The target is a Gliding motility-associated C-terminal domain-containing protein from Owenweeksia hongkongensis; the sequence may be one domain of it. The binder is a nanobody, a single antibody domain that usually meets its target through three loops, CDR1, CDR2 and CDR3, held on a framework. Every structure and every binding outcome described here is computed, not measured.

Target sequence: MTRILSFLFLVTALVSCIEAKDSTVAPYGIFIPNAFSPNGDGVNDILKPVFPPSTPPLQSYNFEIYDGDLIQVFNTTDTSKAWDGKSSNGKTLPEATYYFNLNGEYVTGEKYEVSGGIALMRP
Starting binder sequence: DVQLQESGGGLVQAGGSLRLSCAASGSGSFFLLVGWWRQAPGKEREFVARIENGGTKSLADSVKGRFTISIDSAENTLALQMNRLKPEDTAVYYCFALGRRMYWGQGTQVTVSS

In silico complex, binder last:
Amino acid sequence: MTRILSFLFLVTALVSCIEAKDSTVAPYGIFIPNAFSPNGDGVNDILKPVFPPSTPPLQSYNFEIYDGDLIQVFNTTDTSKAWDGKSSNGKTLPEATYYFNLNGEYVTGEKYEVSGGIALMRP
Amino acid sequence: DVQLQESGGGLVQAGGSLRLSCAASGSGSFFLLVGWWRQAPGKEREFVARIENGGTKSLADSVKGRFTISIDSAENTLALQMNRLKPEDTAVYYCFALGRRMYWGQGTQVTVSS
Repeated sequence: MTRILSFLFLVTALVSCIEAKDSTVAPYGIFIPNAFSPNGDGVNDILKPVFPPSTPPLQSYNFEIYDGDLIQVFNTTDTSKAWDGKSSNGKTLPEATYYFNLNGEYVTGEKYEVSGGIALMRP
Repeated sequence: DVQLQESGGGLVQAGGSLRLSCAASGSGSFFLLVGWWRQAPGKEREFVARIENGGTKSLADSVKGRFTISIDSAENTLALQMNRLKPEDTAVYYCFALGRRMYWGQGTQVTVSS
């Protein structure tokens, strides 16, 4: 059996044992779907973040999508705009894993930032 | 939060080798992607190598066959072995990790003299 560490093991092994205190940071679970299939059938054709109903109103909002080389392929500051799997200039993007960053500020002055992966599927 | 620290950069003659290392410290988190990007003077930052969730490794075409990305379990670091270095490999090399946020190291200079 090889000693090749999985990405999950790397994540665990690279993280310091020094844990930031489990703060009472609000359980703001901003949700970004981790997959979608923009094939025009009206189902899962777009992707955008979902903020919990309990969050304060937003003062700013920046949603960015990157390919695996971290080239930005889409961005918006408009909370009503969703990603349809196309680049900013309208080119259809291939099936792959993409990466997002969502950042901004609530009207309270509190900042938010979350990143993750998105599987773009083209069945 | 997470801090990334690169080491192992320096000056080397063309054809030589260097090994870069990246250590992470800070709050606990899973990383979905870790890797190396580089930026030469006057150019945009470009992909060099990555390891994705599940262990899949990818390298830029310009470095395939010369560079190897790995996790050093003994040192608990992300490593980039760079062999047969060319002057066009001269750049600042950045460690990157994607977890709850996108984390970048401060960079380490690699200079390849002809």

Residues are numbered sequentially along each chain as shown, not by an antibody scheme.

The site on the target combines strand residues, among them Y66, Y99, F100, N101, E113, S115 and G116, with a loop that includes G68, D69 and L70. It offers aromatic and greasy surface beside two acidic residues, D69 and E113. In the starting model, binder CDR1 residues F31 and V34 also touch target F7, and F31 reaches target L14. Binder R50, in CDR2, forms a salt bridge with target D69, while binder R101, in CDR3, does the same with target E113. Binder W37, F47 and W104, all framework residues, cover the D69 and L70 area. This starting design is the first current lead.

The first design carries L32R and V34A, both in CDR1. Once this variant is considered, binding is expected to fall far below the current lead. In the lead, L32 rests on target G116 and V34 on target F7. With the changes, the model does not settle on a placement, so there are no new contacts to compare. A likely reason is that R32 puts a charge where a greasy side chain had been, though V34A also trims a contact and the two are not separated. The starting design stays the lead.

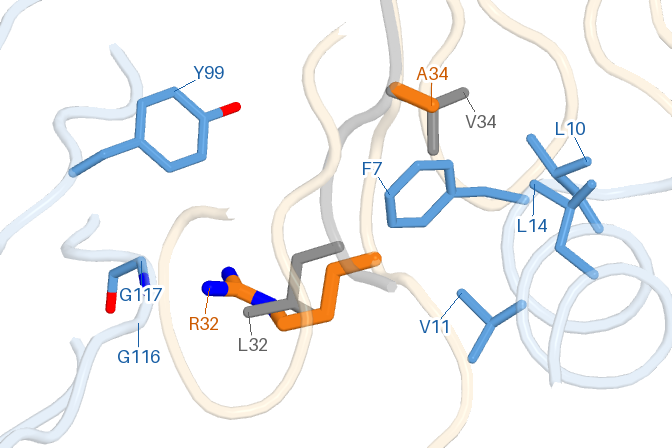
Close-up of L32R and V34A laid onto the earlier pose, with the old side chains in gray, the new ones in orange and target residues, including F7, Y99 and G116, in blue. The close-ups each come from a single predicted structure, whose polar contacts are dashed; the text goes by what most predictions agree on, which may be fewer bonds.

The next design combines G28P in CDR1 with R50E in CDR2. Modeling suggests that the binder loses a large part of its affinity for the target. G28 has no lasting contact in the lead. R50 does much more: its side chain hydrogen-bonds to the backbone of target G68, lies against that residue and pairs with the acid of D69. No reliable placement emerges for the variant. E50 would set a negative charge near negative D69, which probably hurts, but G28P may contribute too. The lead is unchanged.

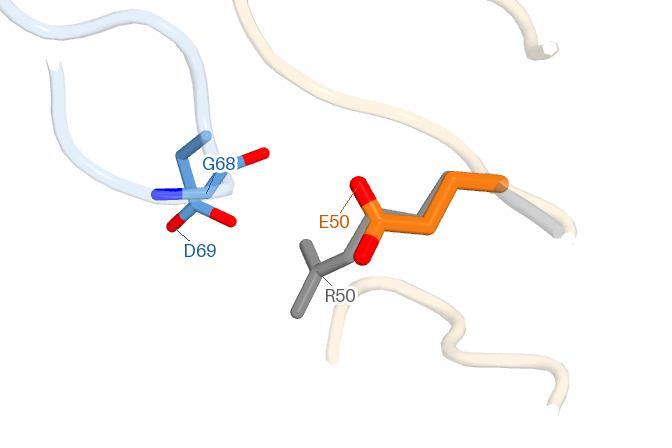
Close-up of R50E laid onto the earlier pose, with target residues G68 and D69.

The next design pairs F31I in CDR1 with R101Q in CDR3. It seems that these changes, placed in the current lead, are strongly unfavorable to predicted binding. F31 sits against target F7 and L14, and R101 meets target E113 through both packing and a salt bridge. The modelled complex with I31 and Q101 is too uncertain to read contacts from. Q101 has no charge to pair with E113, a plausible cost, but the smaller I31 arrives in the same design. The lead remains as it was.

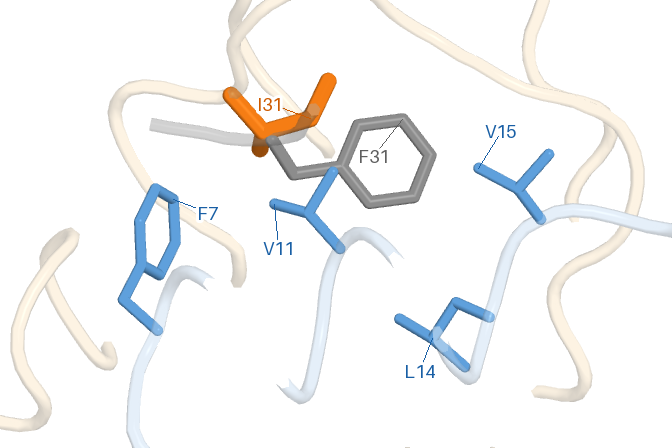
Close-up of F31I laid onto the earlier pose, with target residues F7, V11, L14 and V15.

Next come F31G in CDR1 and F96E in CDR3. Once this variant is considered, binding is expected to drop far below that of the current lead. F31 covers target F7 and L14, while F96 lies on target L70. The model again gives no dependable placement. Both changes remove greasy surface from greasy neighbors, and F96E adds a charge as well, so a loss of hydrophobic contact is a reasonable inference for the pair. The lead is kept.

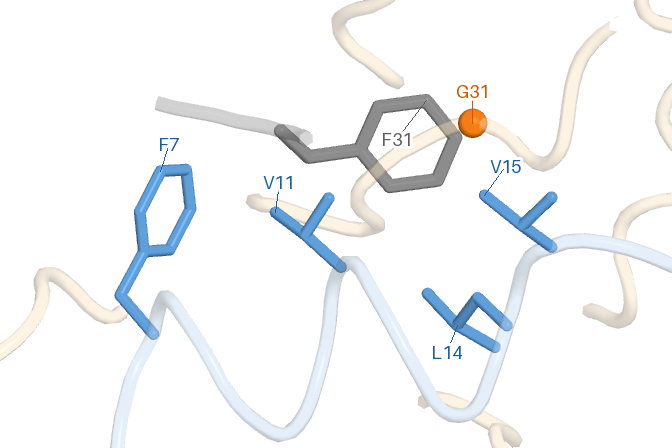
Close-up of F31G laid onto the earlier pose, with target residues F7, V11, L14 and V15.

The next design makes L32F in CDR1 and R101N in CDR3. Modeling suggests a large loss of affinity for the target. L32 touches target G116 in the lead, and R101 pairs with target E113. The variant has no trustworthy pose, so what F32 and N101 would touch is unknown. N101 is shorter than arginine and uncharged, which may cost the E113 pairing; whether F32 helps or harms cannot be told. The lead does not change.

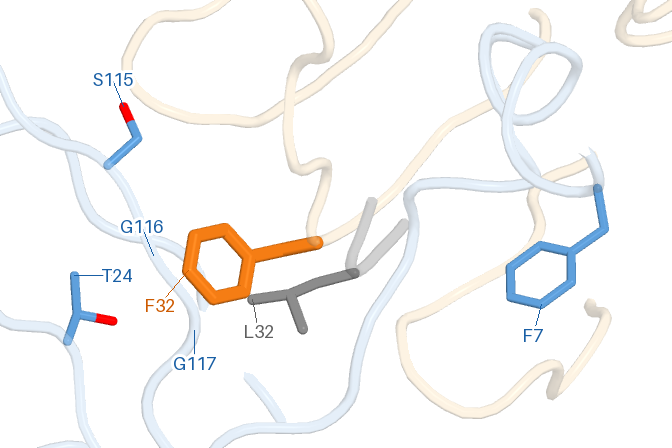
Close-up of L32F, with target residues F7, T24, S115, G116 and G117.

The next design changes two CDR3 residues, R100E and M102F. It seems that these changes, placed in the current lead, are favorable to predicted binding. Position 100 keeps its backbone-to-backbone hydrogen bond with target S115 despite the reversed charge. M102 touches target Y66 and N101; F102 touches both and adds F100 and S115, with its own backbone also hydrogen-bonding to S115. The broader aromatic contact of F102 probably helps, though R100E is not tested apart from it. Both changes are carried forward in the new lead.

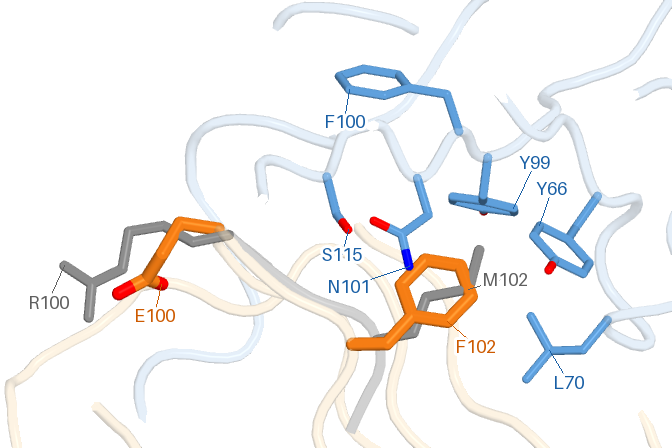
Close-up of M102F and R100E, with target residues Y66, L70, Y99, F100, N101 and S115.

The next design adds L32Y in CDR1 and L98I in CDR3. Once this variant is considered, binding is expected to increase relative to the current lead. L32 touches only target G116, whereas Y32 reaches Y99 as well. L98 lies on target Y99 and G116, and I98 keeps only Y99. Elsewhere, binder L33 gains contact with target G68, and binder E52, in CDR2, gains a hydrogen bond and packing with target Y99. The larger Y32 may account for some of the gain through its added contact with Y99, but the pair is not separated. Both changes join the lead.

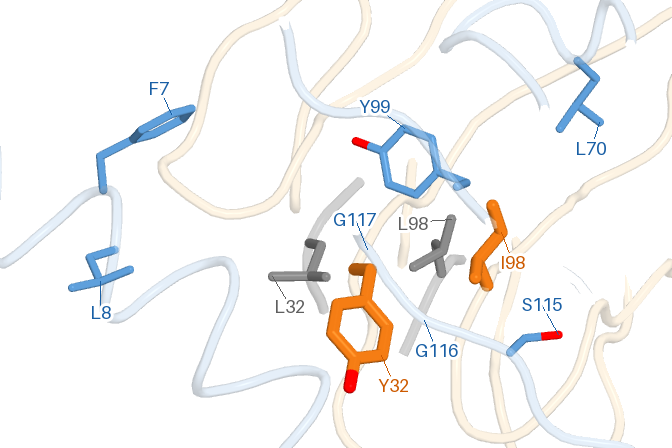
Close-up of L32Y and L98I, with target residues including L70, Y99, S115, G116 and G117.

The next design makes F30N in CDR1 and R101V in CDR3. Modeling suggests that the binder retains about the same affinity for the target. Position 30 has no lasting target contact before or after. V101 still touches target E113 but cannot form the salt bridge that R101 makes. The pose shifts: F102 gains target L70, and framework residue I71 lets go of target L10. The gained contact may offset the lost ones, though that is only a guess. The lead stays, without either change.

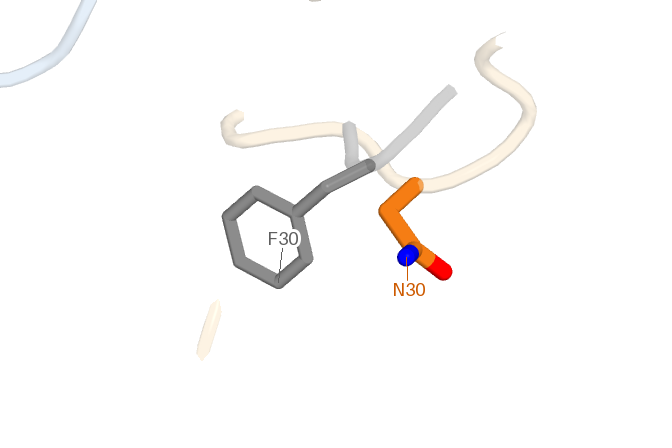
Close-up of F30N, with the old binder laid onto the new pose and no target residue close enough to be drawn.

The next design makes S29L and Y32E, both in CDR1. It seems that these changes, placed in the current lead, are inconsequential for predicted binding. S29 only grazes target I18 and E19, and L29 has no lasting contact. Y32 sits on target Y99 and G116; E32 keeps both and adds G117. As the pose shifts, E52 no longer packs against target Y99 and I71 loses L10. The similar reach of E32 fits the level result, but S29L changes alongside it. Neither change is carried forward.

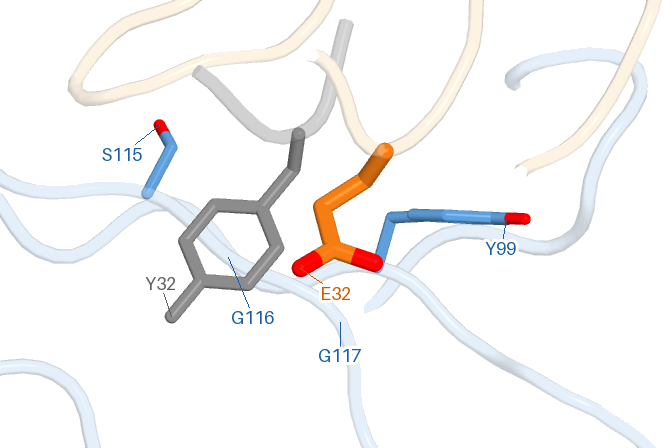
Close-up of Y32E, with target residues Y99, S115, G116 and G117.

The next design returns to F30N in CDR1 and joins it to G99Y in CDR3. Once this variant is considered, binding is expected to increase relative to the current lead. N30 has no lasting target contact, just like F30. G99 grazes target S115 and G116, and Y99 of the binder grazes only S115. The pose shifts, giving Y32 contact with target G117, but E52 loses its packing on target Y99, I71 loses L10, and R101 loses its salt bridge with E113 while still touching it. These contacts do not explain the improvement, and neither change can claim it alone. Both enter the new lead.

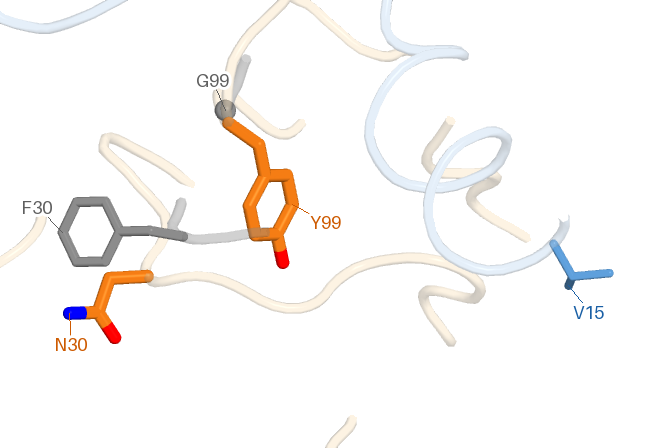
Close-up of F30N and G99Y, with target residue V15.

The next design makes E100Y and F102W, both in CDR3. Modeling suggests a large loss of affinity for the target. Y100 keeps the backbone-to-backbone hydrogen bond with target S115. F102 touches target Y66, F100, N101 and S115, whereas W102 holds Y66, gains L70 and gives up the other three. The pose shifts, and E52 packs on target Y99 again. The bulkier W102 probably fits this patch less well, but E100Y may share the blame. The lead is unchanged.

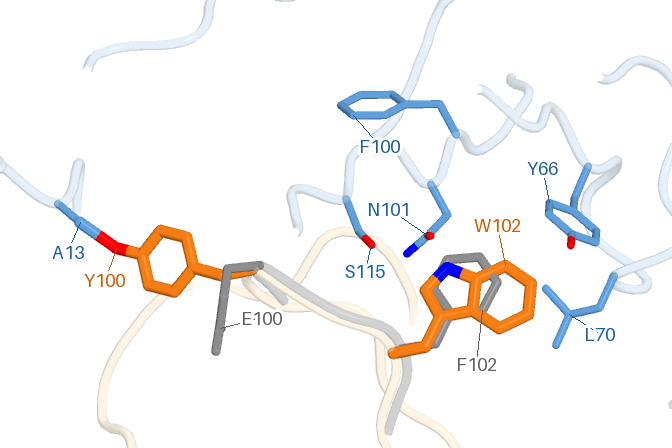
Close-up of F102W and E100Y, with the old binder laid onto the new pose and target residues including Y66, L70, F100, N101 and S115.

The next design combines R50N in CDR2 with F96V in CDR3. It seems that these changes, placed in the current lead, are strongly unfavorable to predicted binding. N50 keeps the side-chain hydrogen bond to the backbone of target G68 but loses packing there and the salt bridge with D69. V96 only grazes target L70, which F96 covers. The shifted pose also costs F102 its contact with target N101 and W104 its contact with L70, while E52 regains packing on target Y99. Lost charge pairing and lost greasy surface are both plausible causes. The lead stays.

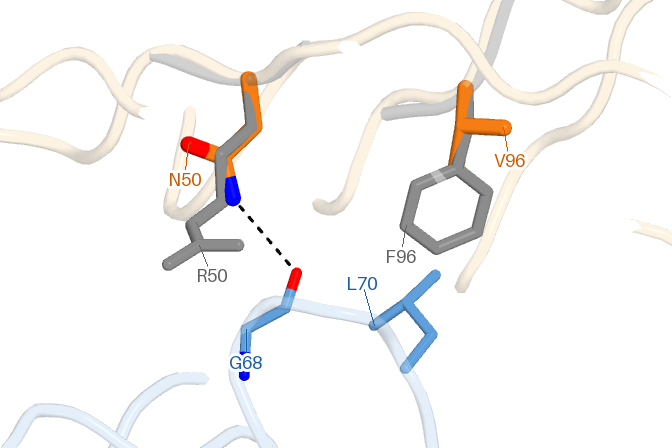
Close-up of R50N and F96V, with the old binder laid onto the new pose and target residues G68 and L70.

The next design pairs Y32N in CDR1 with R101F in CDR3. Once this variant is considered, binding is expected to fall far below the current lead. Y32 lies on target Y99, G116 and G117, and R101 touches E113. The model finds no pose it can support for the variant. N32 is smaller than tyrosine and lacks its ring, so it probably covers less of the target, though R101F is not excluded as a cause. The lead holds.

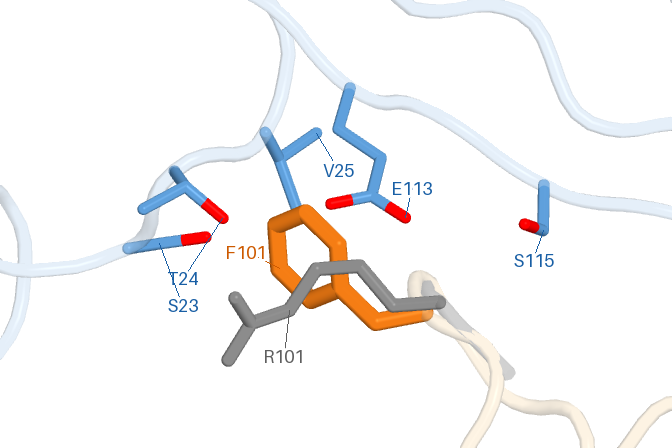
Close-up of R101F laid onto the earlier pose, with target residues S23, T24, V25, E113 and S115.

The next design makes R50G in CDR2 and E100Y in CDR3. Modeling suggests that the binder loses much of its affinity for the target. R50 bonds to the backbone of target G68 and pairs with D69; E100 has its backbone-to-backbone bond with S115. No credible arrangement is predicted for the variant. G50 has no side chain with which to make the arginine's contacts, a likely cost, with E100Y as a possible second one. The lead is kept.

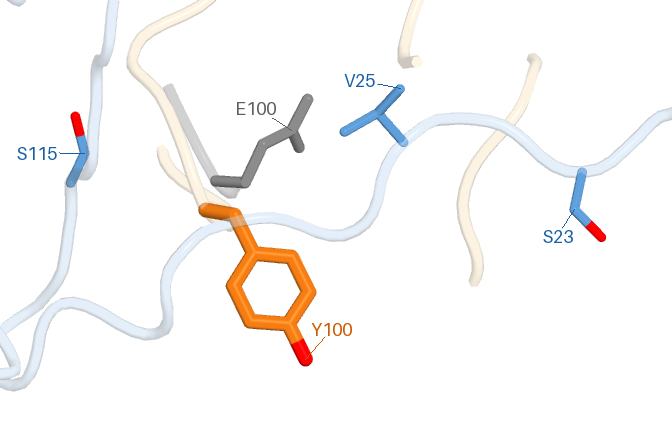
Close-up of E100Y, with target residues S23, V25 and S115.

The next design makes R50T in CDR2 and F96I in CDR3. It seems that these changes, placed in the current lead, are strongly unfavorable to predicted binding. T50 still hydrogen-bonds to the backbone of target G68 and touches L70, but the salt bridge with D69 is gone. I96 remains on target L70. Nearby, W37 loses its side-chain bond to the D69 backbone and its packing there, and W104 loses L70. Some contacts appear too: L33 with L70, E52 with Y99, and a backbone hydrogen bond from F102 to S115. The missing positive charge at position 50 probably matters, though F96I remains a possible contributor. The lead does not move.

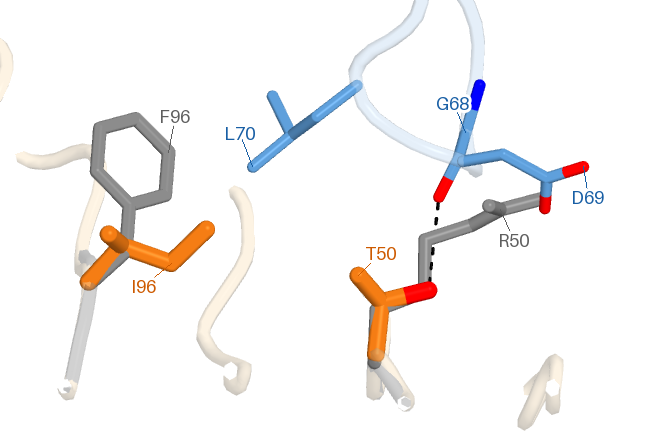
Close-up of R50T and F96I, with the old binder laid onto the new pose and target residues G68, D69 and L70.

The next design repeats Y32N in CDR1, now with R101Y in CDR3. Once this variant is considered, binding is expected to decrease sharply relative to the current lead. The starting contacts are again Y32 on target Y99, G116 and G117, and R101 on E113. The model offers no firm placement, so the fate of these contacts is unknown. The smaller N32 is a plausible weakness, but an aromatic residue replaces R101 here as it did beside the earlier Y32N. The lead is unchanged.

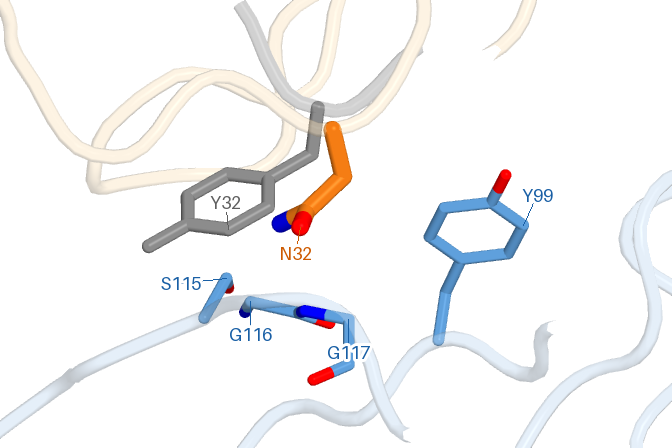
Close-up of Y32N laid onto the earlier pose, with target residues Y99, S115, G116 and G117.

The next design makes L33T in CDR1 and I98V in CDR3. Modeling suggests a large loss of affinity for the target. L33 lies on target G68 and Y99, and I98 also sits on Y99. The variant yields no pose worth interpreting. T33 is more polar and V98 slightly smaller, so weaker greasy contact around target Y99 is a fair inference for the pair. Neither change is kept.

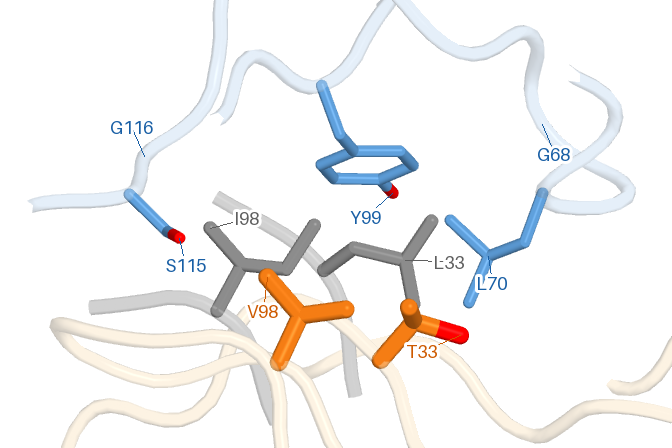
Close-up of I98V and L33T, with target residues G68, L70, Y99, S115 and G116.

The overall best is therefore the design carrying R100E, M102F, L32Y, L98I, F30N and G99Y. Its binding is predicted to be far better than that of the starting design, and its modelled interface is confident.

Final binder sequence: DVQLQESGGGLVQAGGSLRLSCAASGSGSNFYLVGWWRQAPGKEREFVARIENGGTKSLADSVKGRFTISIDSAENTLALQMNRLKPEDTAVYYCFAIYERFYWGQGTQVTVSS

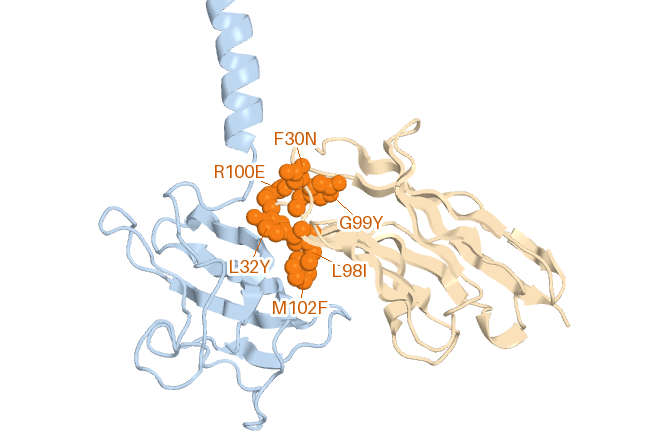
The whole final complex, with the target in pale blue, the binder in pale orange and the side chains that differ from the start as orange spheres.

For this target, the predictions favor keeping arginine at binder position 50, where it can bond to the backbone of G68 and pair with D69. Glutamate, asparagine, glycine and threonine all accompany large predicted losses there, though always with a second change. Around L70, they favor phenylalanine at position 96, with W37, F47 and W104 left in place beside it; glutamate, valine and isoleucine at 96 all appear in much weaker designs, again never alone.

At position 102, phenylalanine suits the patch formed by Y66, F100, N101 and S115 better than tryptophan appears to, with the same caution about paired changes. Near Y99 and the glycines G116 and G117, position 32 seems to want a side chain with reach: tyrosine is in the best design and glutamate is about level, while asparagine falls far behind twice. Greasy residues at 33 and 98 look worth keeping.

Position 101 is less clear. Arginine is a sensible partner for E113, yet valine comes out about level and the best design lacks the salt bridge, so that pairing does not look essential. Glutamate at 100 and tyrosine at 99 belong to the best design, but their separate value is unproven. Above all, the predictions advise against giving up the positive charge facing D69 or the greasy cover over L70 and Y99.